Sixteen rounds of mutation on a minibinder against a DUF559 domain protein

The target is a DUF559 domain-containing protein from a bacterium of the group Candidatus Andersenbacteria, and the sequence used here may be only one domain of it. The binder is a minibinder of 63 residues.

Target sequence: MPYVYTRKDIQEIRSTLRKRMTVPELVFWTAVRDRKLKGYKFRRQYSVGRYVVDFYCSQARLGIEIDGESHFVDDQKEYDNVRGEYISALGIKVLRYTNEEIMKNLNGVLQDIGTHLP

Starting binder sequence: MSLEIVFEYKGKEYEVSLRFNDDGTITFKVGDKELEADVPINDLNKEFLYQAMKLLAKIILEQ

Predicted structure:
Amino acid sequence: MPYVYTRKDIQEIRSTLRKRMTVPELVFWTAVRDRKLKGYKFRRQYSVGRYVVDFYCSQARLGIEIDGESHFVDDQKEYDNVRGEYISALGIKVLRYTNEEIMKNLNGVLQDIGTHLP
Amino acid sequence: MSLEIVFEYKGKEYEVSLRFNDDGTITFKVGDKELEADVPINDLNKEFLYQAMKLLAKIILEQ
């Protein structure tokens, strides 16, 4: 029997897991909030259909996700594939960075993001 | 429990603290700013937390 996620199930799972910012997310947010990165506005926990993106810049249609190790074993891979296809179909590009990249190379991360901001 | 460092910025010293809260979150304080974050169990080590304290202090004081 195929496993089916409802919209409410997905939103509740992400809300529970991301109700508070992690330290790397706080570091990133503190660096980009209030238009600090090239004057662009980033929003936290932006809804894209049934999915939520950690940070989003509407001016550039650019999403940012900071991935620790939040894995749901095998169904995480399928979830990520479906989610990625949905978000990409809406013309939104998503950049992913690890916690280590944020904590040890924040300036490099911000520079990379800046290359995607017109 | 708390961690504390002294962070120097533009010739002035700032006390930076990190306090563990009862709900499993932490509170950073530098100057008059307080920020709250969740710390996953895998990141509960002093090296990570001191690194976070220094990085957040630098970002906040540069703003």

The site on the target is built mainly from two helical stretches. One runs from V23 to A31 and offers V23, P24, L26, V27, T30 and A31; the other supplies I102, M103, K104, L106 and N107. Loop residues R20, M21, T22, R33 and K36 complete it. The surface is therefore greasy in the middle, with positive charge from R20, R33 and K36 around it. The starting binder meets it with one long helix, which carries F48, Q51, L55, L56 and I59, and with a strand and loop that include L35, A37, D38 and V39.

Everything that follows is computed, structures and outcomes alike: a structure prediction model's score for the interface decides how each variant fares, and no assay has been run. Each round mutates the incumbent, the best design so far, and the variant replaces it only if it is predicted to do better.

1. The first mutation is D to P at position 38, in the binder loop that follows strand 4. In the starting design, D38 lies against the target's R20 and pairs backbone to backbone with M21 through a hydrogen bond. The D38P variant's predicted affinity for the target decreases sharply, and the starting design remains the incumbent. The model no longer settles on a dependable placement for the binder, so no new contacts can be read. A likely reason is that proline's rigid ring disturbs the backbone where it pairs with M21.

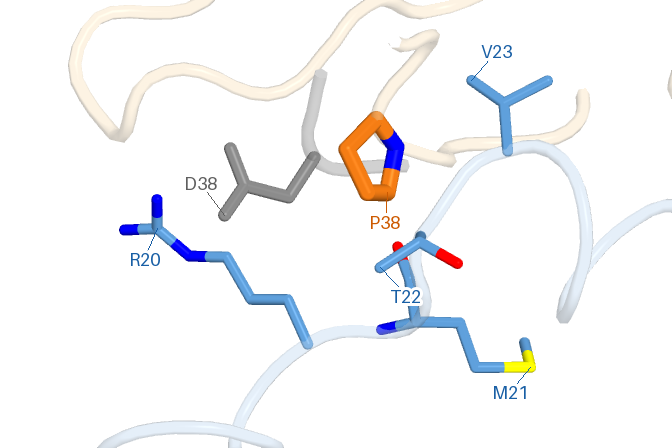
D to P at position 38 of the binder, with the old side chain in gray, the new one in orange and target residues R20, M21, T22 and V23 in blue; the variant is laid onto the earlier design's pose. Dashes in these pictures mark polar contacts in a single prediction; the discussion ignores those that don't recur across predictions.

2. The next mutation is I to V at position 60, near the end of the binder's helix. I60 sits at the edge of the interface and only grazes the target's T30. With I60V, the predicted affinity of the binder for the target falls by a large margin, and the incumbent stays. Again the model gives no trustworthy pose. Valine is just as greasy but slightly smaller, so lost bulk may matter, yet so light a contact does not explain so large a drop.

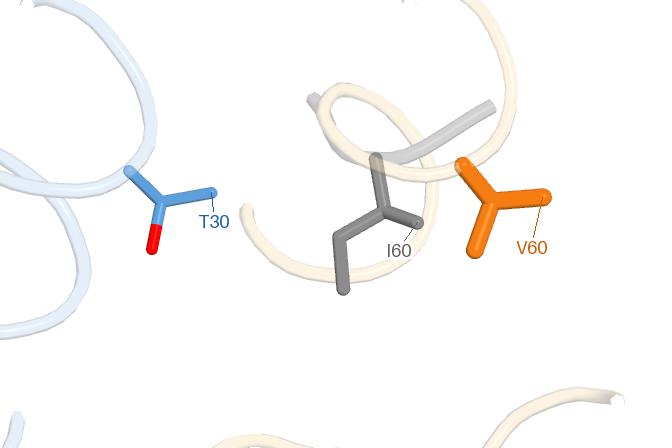
I to V at position 60 of the binder, beside target residue T30, with the variant laid onto the earlier design's pose.

3. Position 60 is mutated again, this time from I to T, on the same incumbent. The residue being replaced is the same isoleucine, lightly touching T30 of the target. When I60T is introduced into the incumbent, predicted binding to the target declines heavily, and the mutation is not kept. The binder's placement becomes uncertain here too. Threonine is smaller than isoleucine and more polar, and either change could contribute, though the contacts alone do not show how.

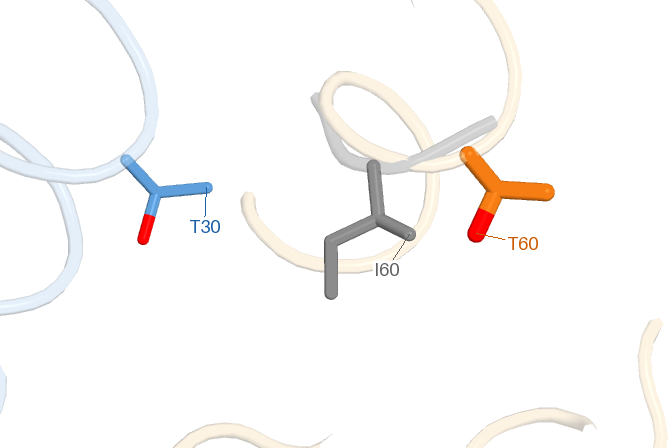
I to T at position 60 of the binder, beside target residue T30, with the variant laid onto the earlier design's pose.

4. This round takes L to K at position 56, on the face of the binder helix that meets the target. L56 rests against L26 and V27, two greasy residues on the target's first helical stretch. The L56K variant's affinity for the target is predicted to decrease by a wide margin, so the incumbent is unchanged. No reliable pose emerges. The probable reason is charge: lysine brings a positive group to a spot where leucine had been meeting oily side chains.

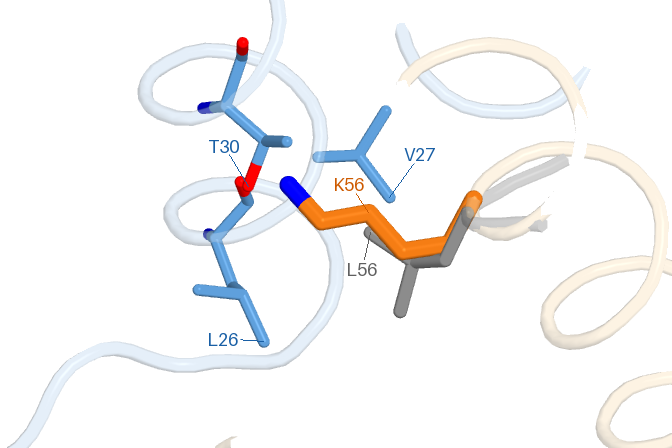
L to K at position 56 of the binder, with target residues L26, V27 and T30, the variant laid onto the earlier design's pose.

5. One residue earlier on the helix, L is changed to Y at position 55. L55 nestles against V27 and M103, so it touches both helical stretches of the target. With L55Y, the binder's affinity for the target is expected to fall far below the incumbent's, and the starting design is retained. The model cannot place this variant with confidence. Tyrosine is larger than leucine and carries a polar hydroxyl, and the space between V27 and M103 may not accommodate it.

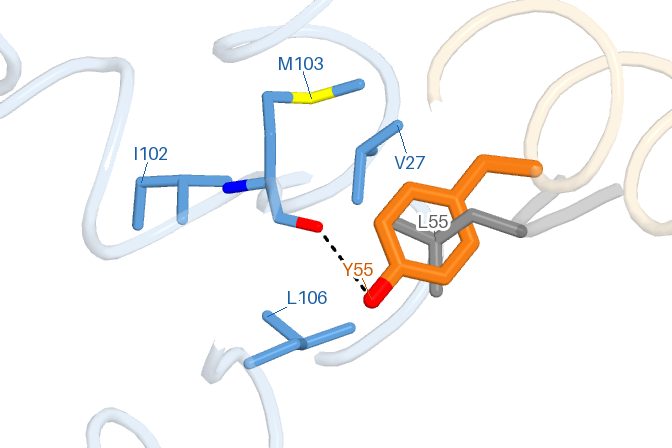
L to Y at position 55 of the binder, with target residues V27, I102, M103 and L106.

6. The mutation here is L to F at position 35, on strand 4 of the binder. L35 makes a greasy contact with the target's L26. When L35F is introduced into the incumbent, predicted binding to the target holds about steady, which is not enough to replace it. F35 still meets L26, and the binder's F28 now reaches V23, while the side chain of Q63 loses its hydrogen bond to the backbone of T30. Phenylalanine is also greasy, which probably explains why the contact with L26 survives.

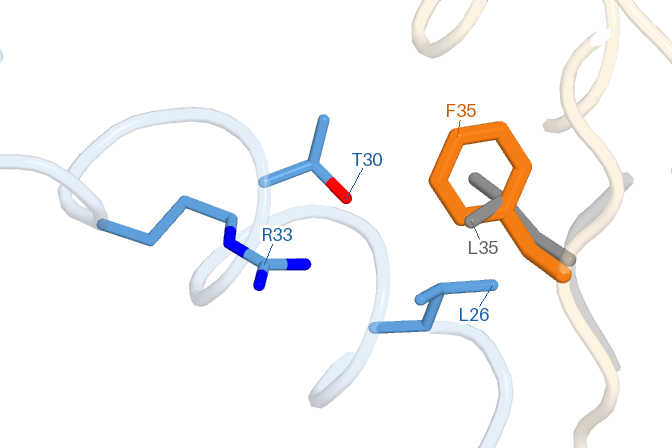
L to F at position 35 of the binder, with target residues L26, T30 and R33.

7. Position 60 returns, now with I to N. The incumbent is still the starting design, so the old residue is again the isoleucine that brushes T30. The I60N variant's modelled affinity for the target decreases greatly, and the mutation is dropped. As with valine and threonine, the pose is not dependable. All three replacements are smaller than isoleucine, so a need for its bulk is one reading that fits them all, but the faint contact with T30 leaves the size of the effect unexplained.

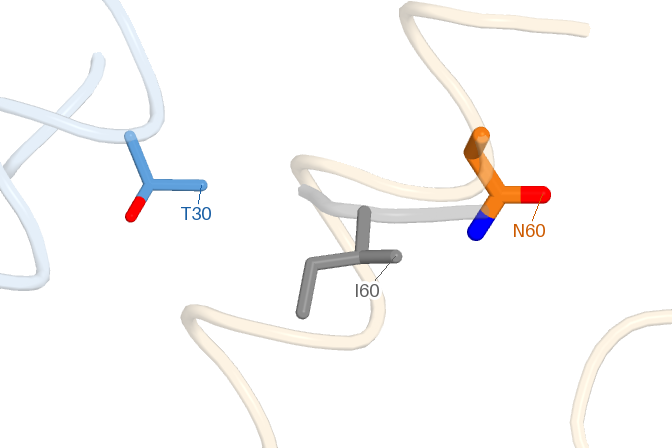
I to N at position 60 of the binder, beside target residue T30, with the variant laid onto the earlier design's pose.

8. This round changes I to E at position 59, further along the same helix. I59 is well buried against the target, touching T30, A31 and L106. With I59E, the predicted affinity of the binder for the target falls, and the incumbent stays. E59 keeps its contact with A31 and forms a salt bridge with K36, and D38 gains one with R20. Against that, position 59 loses T30 and L106, and Q63 loses both its hydrogen bond to T30 and its contact with K36. The new charge pairs probably do not repay the lost greasy contact.

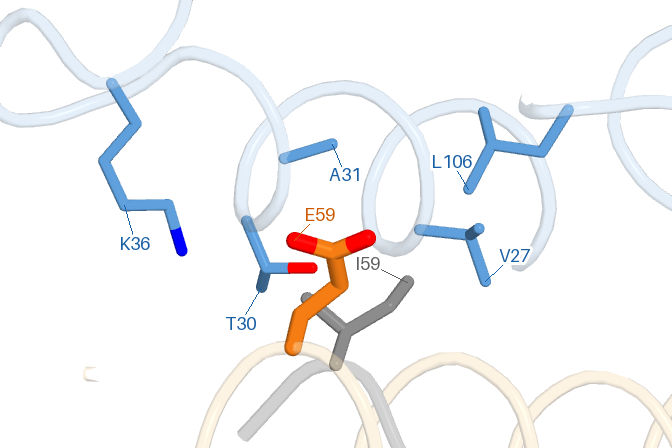
I to E at position 59 of the binder, with target residues V27, T30, A31, K36 and L106.

9. Position 55 is tried again, with L to V. The leucine being replaced still sits against V27 and M103 of the target. When L55V is introduced into the incumbent, binding to the target is predicted to decline, and the variant is set aside. Its pose is too uncertain to read contacts from. Valine keeps the greasy character but is shorter, so it may not fill the space. Since the larger tyrosine also does poorly here, leucine's size seems to suit the spot.

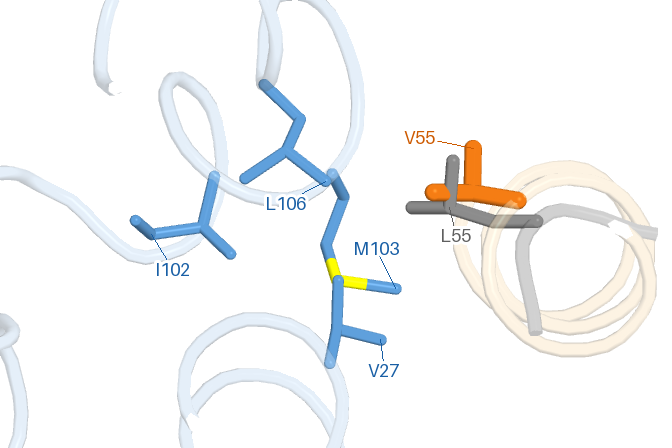
L to V at position 55 of the binder, with target residues V27, I102, M103 and L106.

10. Position 56 also gets a second mutation, L to S, which again replaces the leucine that covers L26 and V27. The L56S variant's predicted affinity for the target decreases, and the incumbent is kept. The binder shifts on the target, and S56 makes only a faint contact with V23. In the new pose F28 reaches V23 and E36 forms a salt bridge with R20, but A37 loses L26, F48 loses V23 and I59 loses A31. Serine is small and polar, so it likely cannot replace leucine's greasy contact.

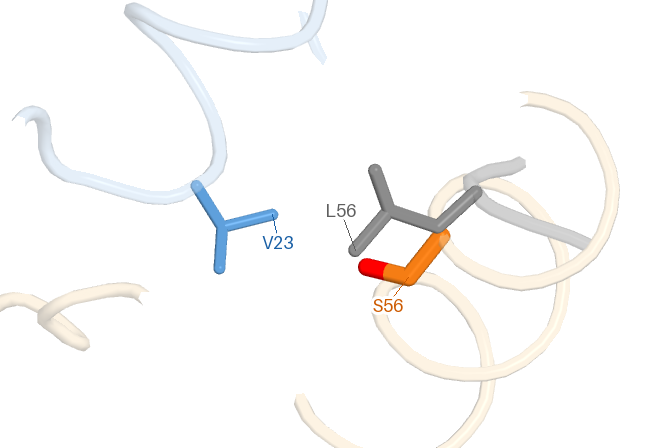
L to S at position 56 of the binder, near target residue V23, with the old binder laid onto the new pose.

11. The mutation now moves to the loop between strand 4 and the helix, with I to A at position 41. I41 has no steady contact with the target. With I41A, the binder's affinity for the target is predicted to rise, and the variant becomes the new incumbent. A41 does not touch the target steadily either, so the interface contacts do not explain the gain. An effect within the binder itself is possible, but nothing here demonstrates it.

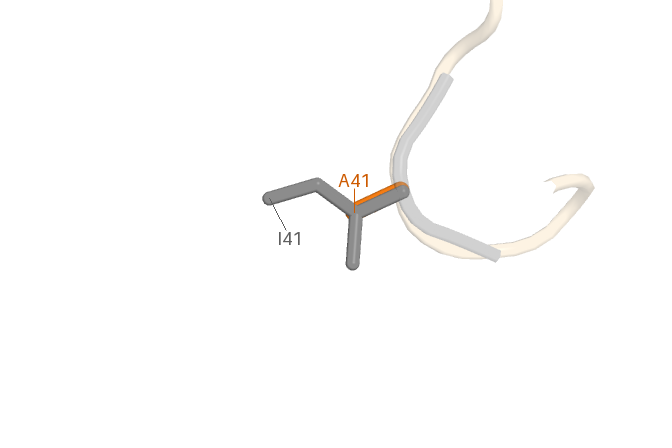
I to A at position 41 of the binder, with no target residue close enough to be drawn.

12. Next to it, P is changed to N at position 40, now in the design that carries A41. P40 likewise makes no steady contact with the target. When P40N is introduced into the incumbent, predicted binding to the target improves, and N40 is carried forward along with A41. The new asparagine does not reach the target either. Replacing proline frees the backbone of this loop, which might help, but the contacts neither support nor exclude that.

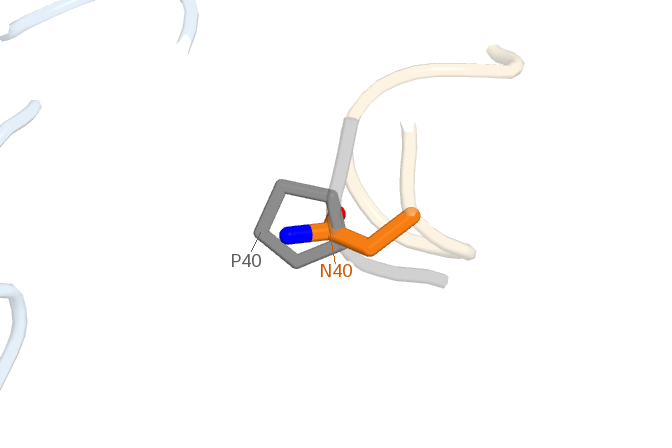
P to N at position 40 of the binder, with no target residue close enough to be drawn.

13. The same loop is mutated once more, L to Y at position 44, just before the helix. In the incumbent, L44 has no steady contact with the target. The L44Y variant's predicted affinity for the target increases, and it becomes the incumbent, with N40, A41 and Y44 together. Y44 lies against V23 and P24, and its side chain hydrogen-bonds to the backbone of V23. V39 now meets M21 and V23, and the backbone of G24 hydrogen-bonds to R20. Some contacts go: D23's salt bridge with R20, T25's contact with R20 and L35's with L26. Tyrosine probably helps because its broad ring covers greasy residues while its hydroxyl can hydrogen-bond.

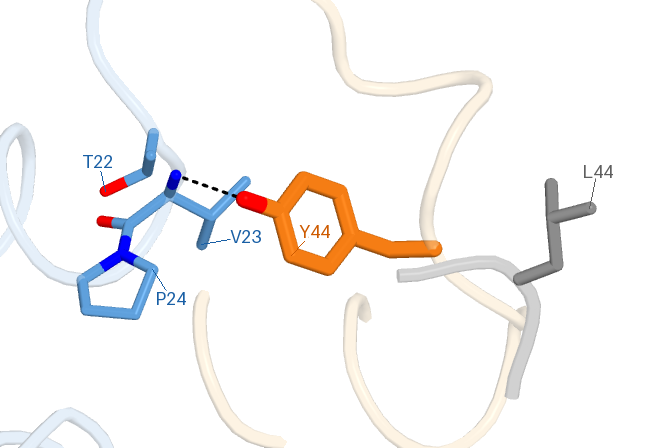
L to Y at position 44 of the binder, with target residues T22, V23 and P24.

14. On this new incumbent, A becomes E at position 37, on strand 4. A37 makes a small greasy contact with the target's L26. With A37E, the predicted affinity of the binder for the target stays about where it was, so the incumbent is not replaced. E37 touches M21 and L26 and forms a salt bridge with R33, as opposite charges would allow. Meanwhile I60 loses its contact with T30, and Q63 loses its hydrogen bond there. These losses may offset the new salt bridge.

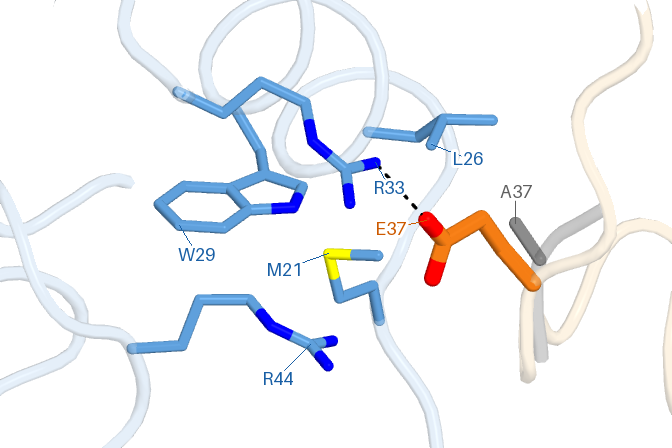
A to E at position 37 of the binder, with target residues M21, L26, W29, R33 and R44.

15. Position 44 is revisited, Y to D. The tyrosine being replaced covers V23 and P24 and hydrogen-bonds to the backbone of V23. When Y44D is introduced into the incumbent, predicted binding to the target declines, and Y44 is kept. D44 barely reaches V23. Further along the binder, I59 loses V27, I60 loses T30 and Q63 loses its hydrogen bond to T30. Aspartate is small and charged, so it likely cannot cover the greasy surface that tyrosine does.

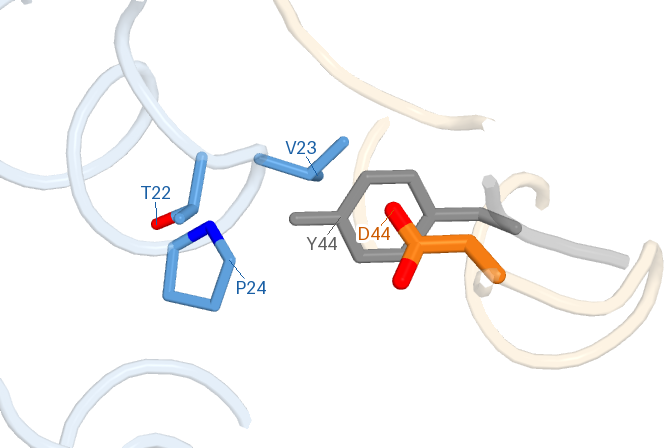
Y to D at position 44 of the binder, with target residues T22, V23 and P24.

16. This round changes K to R at position 29, on strand 3. K29 has no steady contact with the target. The K29R variant's affinity for the target is predicted to be about the same, and the incumbent stands. R29 makes no steady contact either. Both side chains are positively charged and both sit away from the interface, which fits the lack of any clear effect.

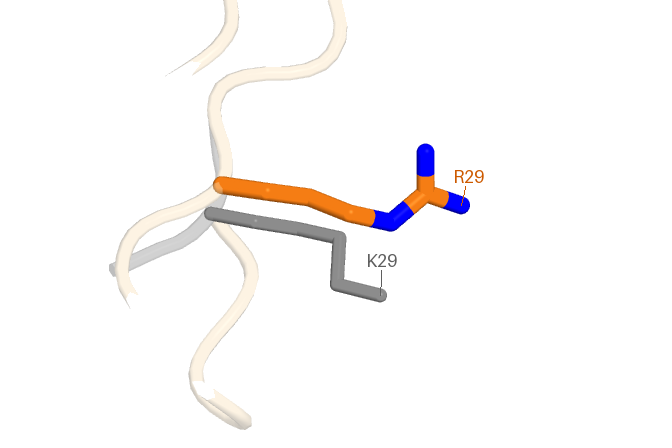
K to R at position 29 of the binder, with no target residue close enough to be drawn.

The best design overall is therefore the one from round 13, which differs from the start by P40N, I41A and L44Y. It is predicted to bind far better than the starting design, and the model is confident of its interface, though whether it binds in reality is unknown.

Final binder sequence: MSLEIVFEYKGKEYEVSLRFNDDGTITFKVGDKELEADVNANDYNKEFLYQAMKLLAKIILEQ

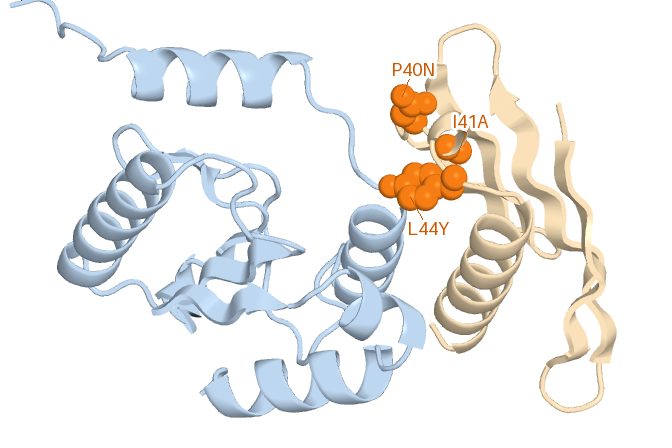
The whole final complex, with the target in pale blue, the binder in pale orange and the side chains that differ from the start shown as orange spheres.

What this target wants from a binder, as far as the predictions go, is a greasy helix face laid across V23 to A31 and the neighboring M103 and L106. Positions 55 and 56 favor leucine: at 55 both a shorter and a bulkier side chain do worse, and at 56 both a charged and a small polar one do. Position 59 favors a greasy residue over glutamate, the only alternative tried. Position 60 favors isoleucine over valine, threonine and asparagine, for reasons its light contact does not settle. F48 and Q51 also contact the target in the final model, but neither was mutated, so their importance is untested.

At the edge of the site, position 44 favors an aromatic side chain that can also hydrogen-bond, such as tyrosine over V23 and P24; leucine and aspartate both do worse there. At position 38, aspartate suits the positive R20 and the backbone pairing with M21, and proline is best avoided. Positions 35 and 37 look more tolerant, since one mutation at each changes little.

Two cautions follow. New salt bridges are not a reliable gain here: those with K36, R20 and R33 appear in variants that do no better than the incumbent, usually alongside lost contacts elsewhere. And residues that never touch the target can still matter, since the changes at 40 and 41 are both predicted to help, without a contact to say why. The predictions favor keeping the greasy helix intact and looking for gains in the loop that leads into it.